# Designing a minibinder against a Natronomonas DUF3006 family protein

How does a small protein grip a surface that is both charged and greasy? Our target, a DUF3006 family protein from Natronomonas, offers an arginine-rich helix that ends in hydrophobic residues, beside strands that mix acidic and nonpolar side chains. A binder must cover the nonpolar parts without stranding charges away from water.

Here is the target: MTLLSGSAVAADAGDTAVVDQVGEEYALIFVEEGGQQEGRLVETTELPEEGRHANAVLREVDGEWTYDEAETERRYEAAQSRFDELSEDL

And here is our 68-residue starting binder: QLIFYSKAEARSFIRKYPKYLAEKIGIEKAKEKIKKERKLLSSPQDENGNPLNIDLKELTEEVFKKLQ

Modelled complex:
Amino acid sequence: MTLLSGSAVAADAGDTAVVDQVGEEYALIFVEEGGQQEGRLVETTELPEEGRHANAVLREVDGEWTYDEAETERRYEAAQSRFDELSEDL
Amino acid sequence: QLIFYSKAEARSFIRKYPKYLAEKIGIEKAKEKIKKERKLLSSPQDENGNPLNIDLKELTEEVFKKLQ
């Protein structure tokens, strides 16, 4: 119903990142700084357990990545809608 | 114009969409459709209009190589 970002903090606080791929030892994440997305390899154990999956949204708090479940779910639903729209003619 | 929240989301889409097309209409027709949609697929933006800078050729070639 409402557009909830838990992220008034994200506008001025630490970075936001999104998980691209997760391996056994390392994960590739994209760190969002303004209009740019920087790829970074981090150890999988540095990620919160709930965020060890593709498209998980992470927030940096005091040098640690924390999982943003609400934003992850919101983005997943929006992405599914885009996928359905583009593919509905098949 | 494709809009995504993040580069990871755009990359995830570009991995899923060619695979889905190949399953529905076959690999060769999927490649043709991707080629026709190249401009759309290669220029995703975030909600603020910033380019997400994905490598369409690299991602789609990776997908089709695994399907063959």

Every structure and outcome we discuss is a computer prediction, untested at the bench. Each variant is built on the best design so far and compared with it.

## L41F

We begin with L41F, which is predicted to improve binding. The leucine, in the binder's second helix, only grazes target Leu86, and the phenylalanine makes no lasting target contact, so any benefit seems indirect. Elsewhere, binder Lys7 gains a hydrogen bond to the backbone of target Gln37, and binder Arg11 packs against target Asp20, while binder Phe4 leaves target Arg82. We keep the swap.

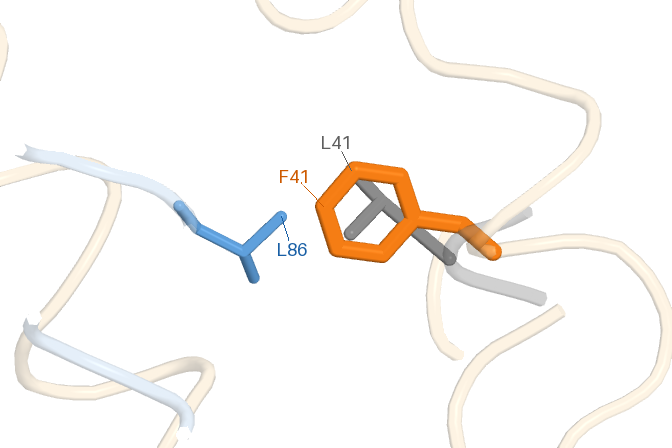
L41F near target Leu86, with the old side chain in gray, the new one in orange and target residues in blue. Dashes in these pictures mark polar contacts in a single prediction; the text counts only contacts that most of the models share.

## K33Y + Q45V

K33Y + Q45V is predicted to be neutral. In the second helix, binder Lys33 rests against target Leu90, whereas tyrosine merely brushes Leu86 and Leu90. Binder Tyr20 also loses touch with Leu90. Loop position 45 has no stable target contact either way. Neither swap is retained.

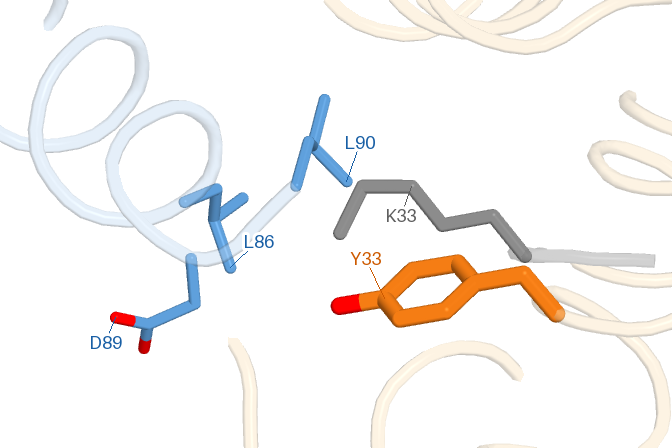
K33Y with target Leu86, Asp89 and Leu90.

## Y17K

The calculation disfavors Y17K. Tyr17, in the binder's first helix, lies against target Phe83 and Leu86, and the lysine variant cannot be placed reliably. A flexible, charged chain is presumably a poorer cover for this hydrophobic patch than a ring. Tyrosine stays.

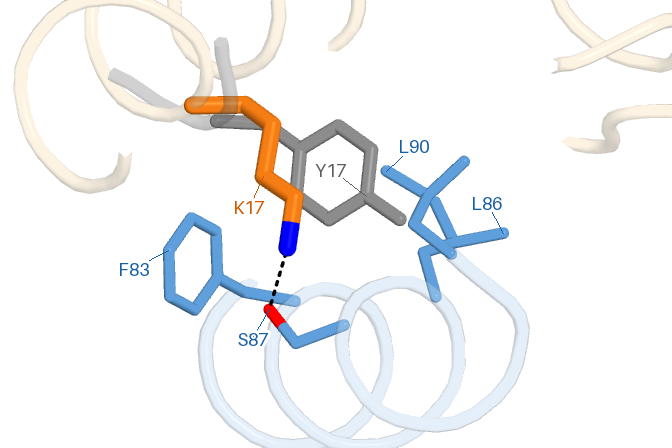
Y17K with target Phe83, Leu86, Ser87 and Leu90.

## I3V + Y5E + Y17K + K33R

Together, I3V + Y5E + Y17K + K33R are computed to be favorable. In the binder's opening loop, Tyr5 hydrogen-bonds to target Arg74 and leans on Arg75 and Ala78. Glutamate instead forms salt bridges with both arginines, though it approaches the like-charged target Glu71.

The other swaps loosen contacts. Binder Val3 lacks the backbone hydrogen bond of Ile3 to target Arg82, Lys17 only skims target Phe83 and Leu86, and Arg33 hardly reaches target Leu90. Meanwhile, binder Phe4 returns to Arg82 and binder Lys16 meets Phe83.

Notice that Y17K was disfavored alone. The new salt bridges may compensate, but no variant isolates them. All four swaps go forward.

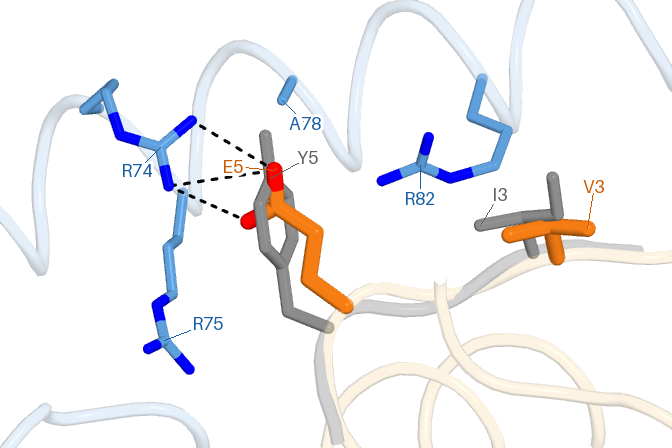
Y5E and I3V with target Arg74, Arg75, Ala78 and Arg82.

## E9L

E9L is predicted to be strongly deleterious. From the first helix, binder Glu9 packs against target Ala79 and pairs with Arg82. Leucine touches target Asn55, Arg75, Tyr76 and Ala79 but cannot make that salt bridge, and binder Phe4, Phe13 and Lys16 lose their contacts with target Arg82, Leu86 and Phe83, respectively. New packing apparently cannot replace the charge pair, so we keep glutamate.

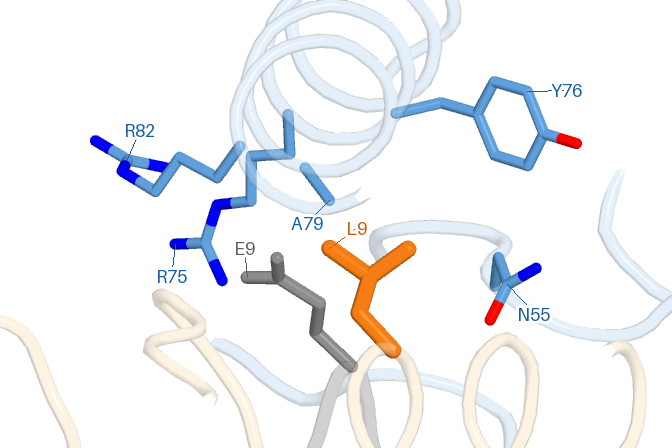
E9L with target Asn55, Arg75, Tyr76, Ala79 and Arg82.

## F4I

The calculation heavily disfavors F4I. Binder Phe4, in the opening loop, lies against target Arg82; with isoleucine, no dependable binding arrangement emerges. A flat ring may suit the arginine better than a branched chain does. Phenylalanine remains.

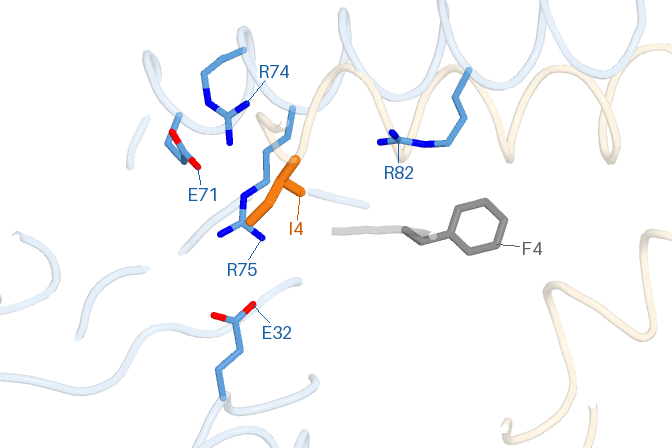
F4I, laid onto the earlier design's pose, with target Glu32, Glu71, Arg74, Arg75 and Arg82.

## L2V + E5Q + R11L + R15H

L2V + E5Q + R11L + R15H is predicted to impair binding severely. Beforehand, binder Leu2 touches target Leu86, Glu5 pairs with target Arg74 and Arg75, and the first helix's Arg11 and Arg15 both pair with target Asp20. Afterward, the binder's placement is uncertain. Removing charges from both sides of the interface is a plausible cause, though we cannot apportion blame. We discard the set.

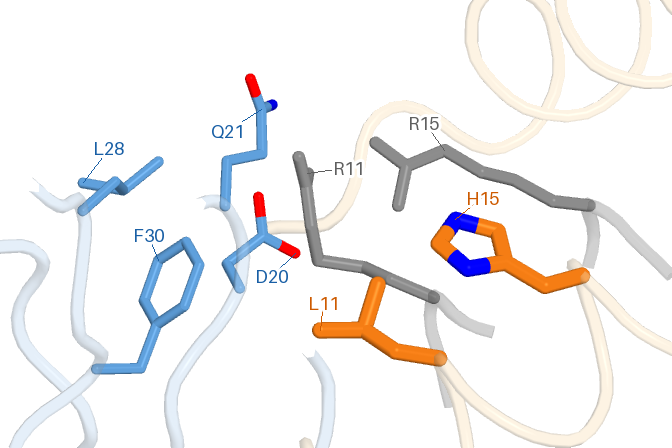
R11L and R15H with target Asp20, Gln21, Leu28 and Phe30.

## E9Y

E9Y is computed to be highly unfavorable. Tyrosine replaces the binder glutamate that pairs with target Arg82, and no trustworthy pose results. Like leucine, it is bulkier and uncharged, which suggests that this position needs the acid. Glu9 stays.

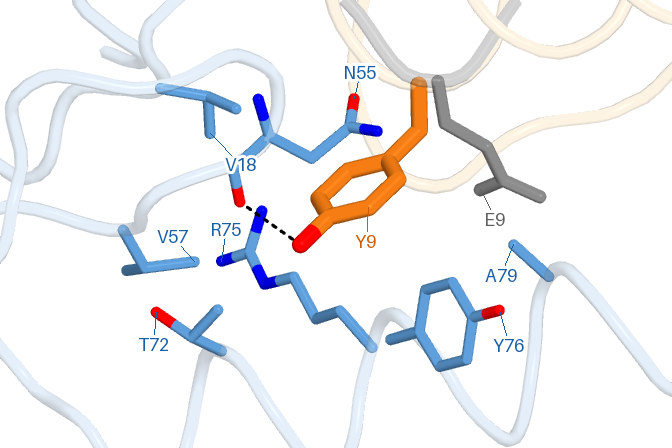
E9Y with target Val18, Asn55, Val57, Thr72, Arg75, Tyr76 and Ala79.

## P44A

P44A is predicted to be beneficial. Neither residue at this binder loop position holds a contact with the target, although binder Glu5 gains a salt bridge to target Arg82. Removing proline frees the backbone, but the contacts do not establish why that would help. Alanine is carried forward.

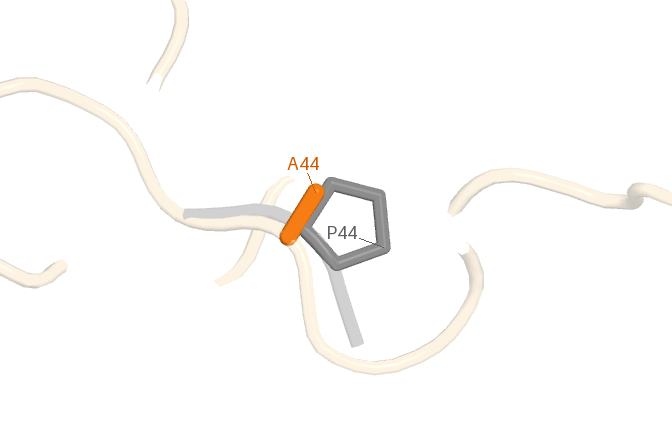
P44A, with no target residue close enough to be drawn.

## K16R

With K16R, predicted binding is essentially unchanged. In the binder's first helix, arginine preserves the lysine's packing against target Phe83 and adds a hydrogen bond to Gln80, while binder Glu5 loses its bridge to target Arg82. Either long, basic side chain seems acceptable, and we stay with lysine.

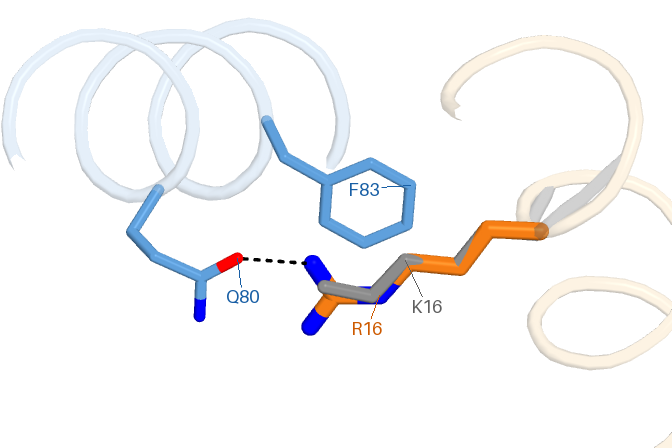
K16R with target Gln80 and Phe83.

## K17F + S42E

The calculation favors K17F + S42E. Where binder Lys17 just grazes target Phe83, phenylalanine settles against Phe83, Ser87 and Leu90, putting a ring back on the hydrophobic patch. Position 42, in the second helix, makes no sustained target contact before or after.

Binder Phe4 also reaches target Leu86, and binder Arg33 hydrogen-bonds to the backbone of target Leu90, though the Glu5 bridge to Arg82 disappears. The ring is the likelier contributor, but the swaps arrive together, and we keep both.

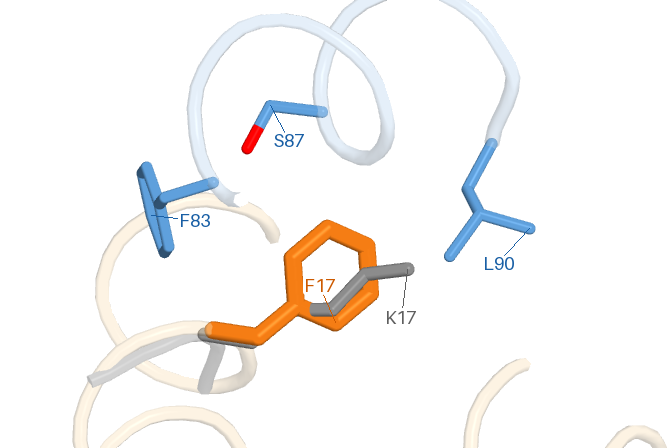
K17F with target Phe83, Ser87 and Leu90.

## E5D + R15H

E5D + R15H is predicted to be very deleterious. Binder Glu5 pairs with target Arg74, while binder Arg15 pairs with target Asp20 and rests on Gln21; the variant has no reliable pose. Aspartate keeps the charge with less reach, and histidine is shorter than arginine and mostly neutral. Either could be responsible, and neither is kept.

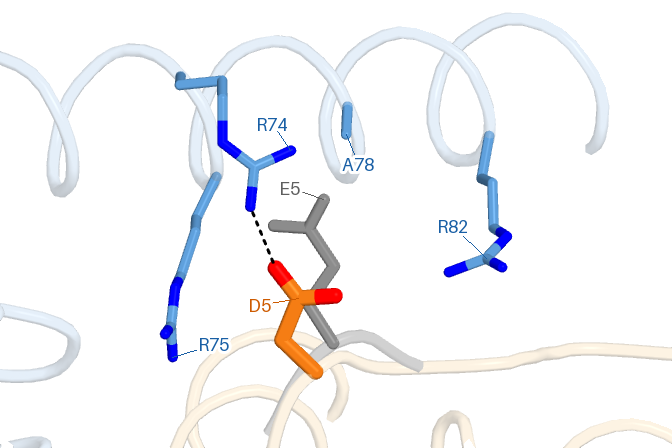
E5D with target Arg74, Arg75, Ala78 and Arg82.

## S6N + K7H + R15S + Y20N

S6N + K7H + R15S + Y20N is sharply disfavored by the calculation. Binder Ser6 touches the target only lightly, but Lys7 engages target Phe30 and Gln37, Arg15 pairs with target Asp20, and Tyr20 covers target Phe83 and Ser87. With the swaps, the binder cannot be positioned with confidence. Shortening those side chains along the first helix probably removes several supports at once. We leave the set behind.

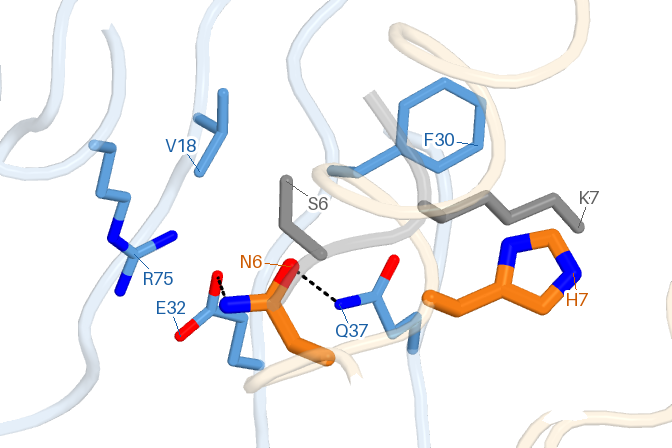
S6N and K7H with target Val18, Phe30, Glu32, Gln37 and Arg75.

## V3I + K35E + K57D

V3I + K35E + K57D is predicted to improve binding. By now, binder Val3 makes the backbone hydrogen bond to target Arg82, and isoleucine preserves it. Positions 35 and 57, in the binder's second and third helices, have no persistent target contacts as lysines or as acids. Binder Glu5 regains its bridge to Arg82, but the contacts do not single out a responsible swap. We adopt all three.

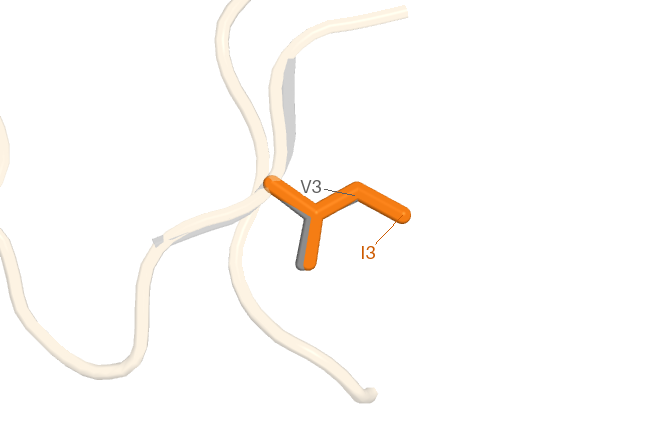
V3I, with no target residue close enough to be drawn.

## F17K

F17K is computed to be strongly unfavorable. Binder Phe17 covers target Phe83, Ser87 and Leu90, whereas lysine holds on to nothing. The pose shifts, binder Phe4 leaves target Leu86, and binder Glu5 loses its bridge to target Arg75. This single swap supports the inference that the ring helps seat the binder, so phenylalanine stays.

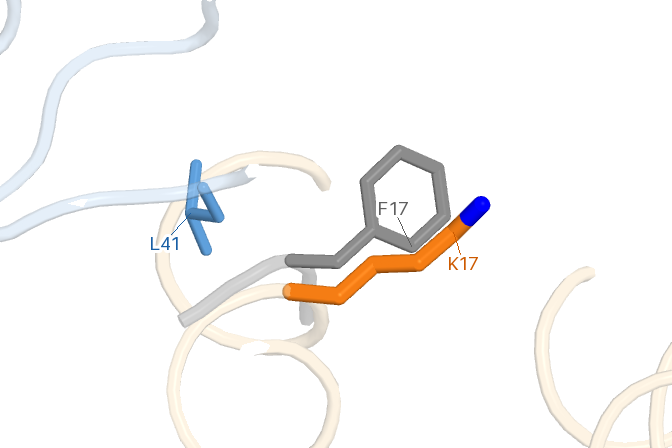
F17K, with the old binder laid onto the new pose and target Leu41 drawn.

## L52Y

L52Y comes out neutral in the calculation. In a binder loop, tyrosine packs against target Gln37, which leucine scarcely reaches. Binder Asn50 loses contact with target Gly35, however, and binder Glu5 moves away from both target Glu71 and Arg82. The changes may offset one another, and we retain leucine.

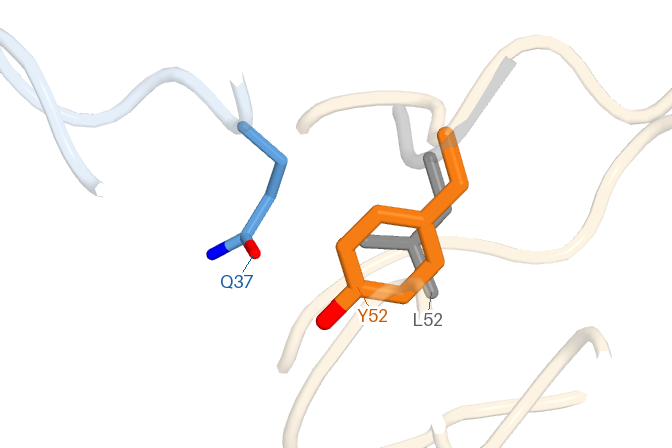
L52Y with target Gln37.

## The resulting design

The best design overall emerges from V3I + K35E + K57D. Relative to the start, it carries Y5E + Y17F + K33R + K35E + L41F + S42E + P44A + K57D. It is predicted to bind far better, with a confidently modelled interface.

Its sequence is: QLIFESKAEARSFIRKFPKYLAEKIGIEKAKERIEKERKLFESAQDENGNPLNIDLDELTEEVFKKLQ

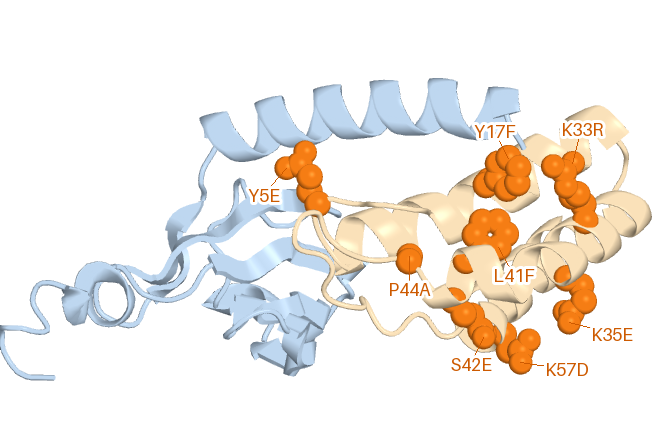
The whole final complex, with the target in pale blue, the binder in pale orange and side chains that differ from the start as orange spheres.

## What this target wants from a binder

The predictions favor matching each charged region with its opposite. Binder Glu9 faces target Arg82, and Glu5 reaches Arg74, Arg75 and Arg82. Across the interface, binder Arg11 and Arg15 pair with target Asp20, while Lys7 lies against target Phe30 and Gln37.

For the hydrophobic end of the target helix, around Phe83, Leu86 and Leu90, the predictions favor aromatic cover from binder Phe4, Phe13, Phe17 and Tyr20, with lysine or arginine tolerated at position 16. The case is clearest for rings at 4 and 17 and the acid at 9, each tested by single swaps.

The calculations argue against bulky, uncharged residues at binder position 9, isoleucine at 4 and lysine at 17. They also caution against shortening or neutralizing Glu5, Arg11 and Arg15, although those changes are disfavored only in combinations. Finally, they favor Phe41 and Ala44, both introduced without a steady target contact, so positions outside the main interface deserve attention too.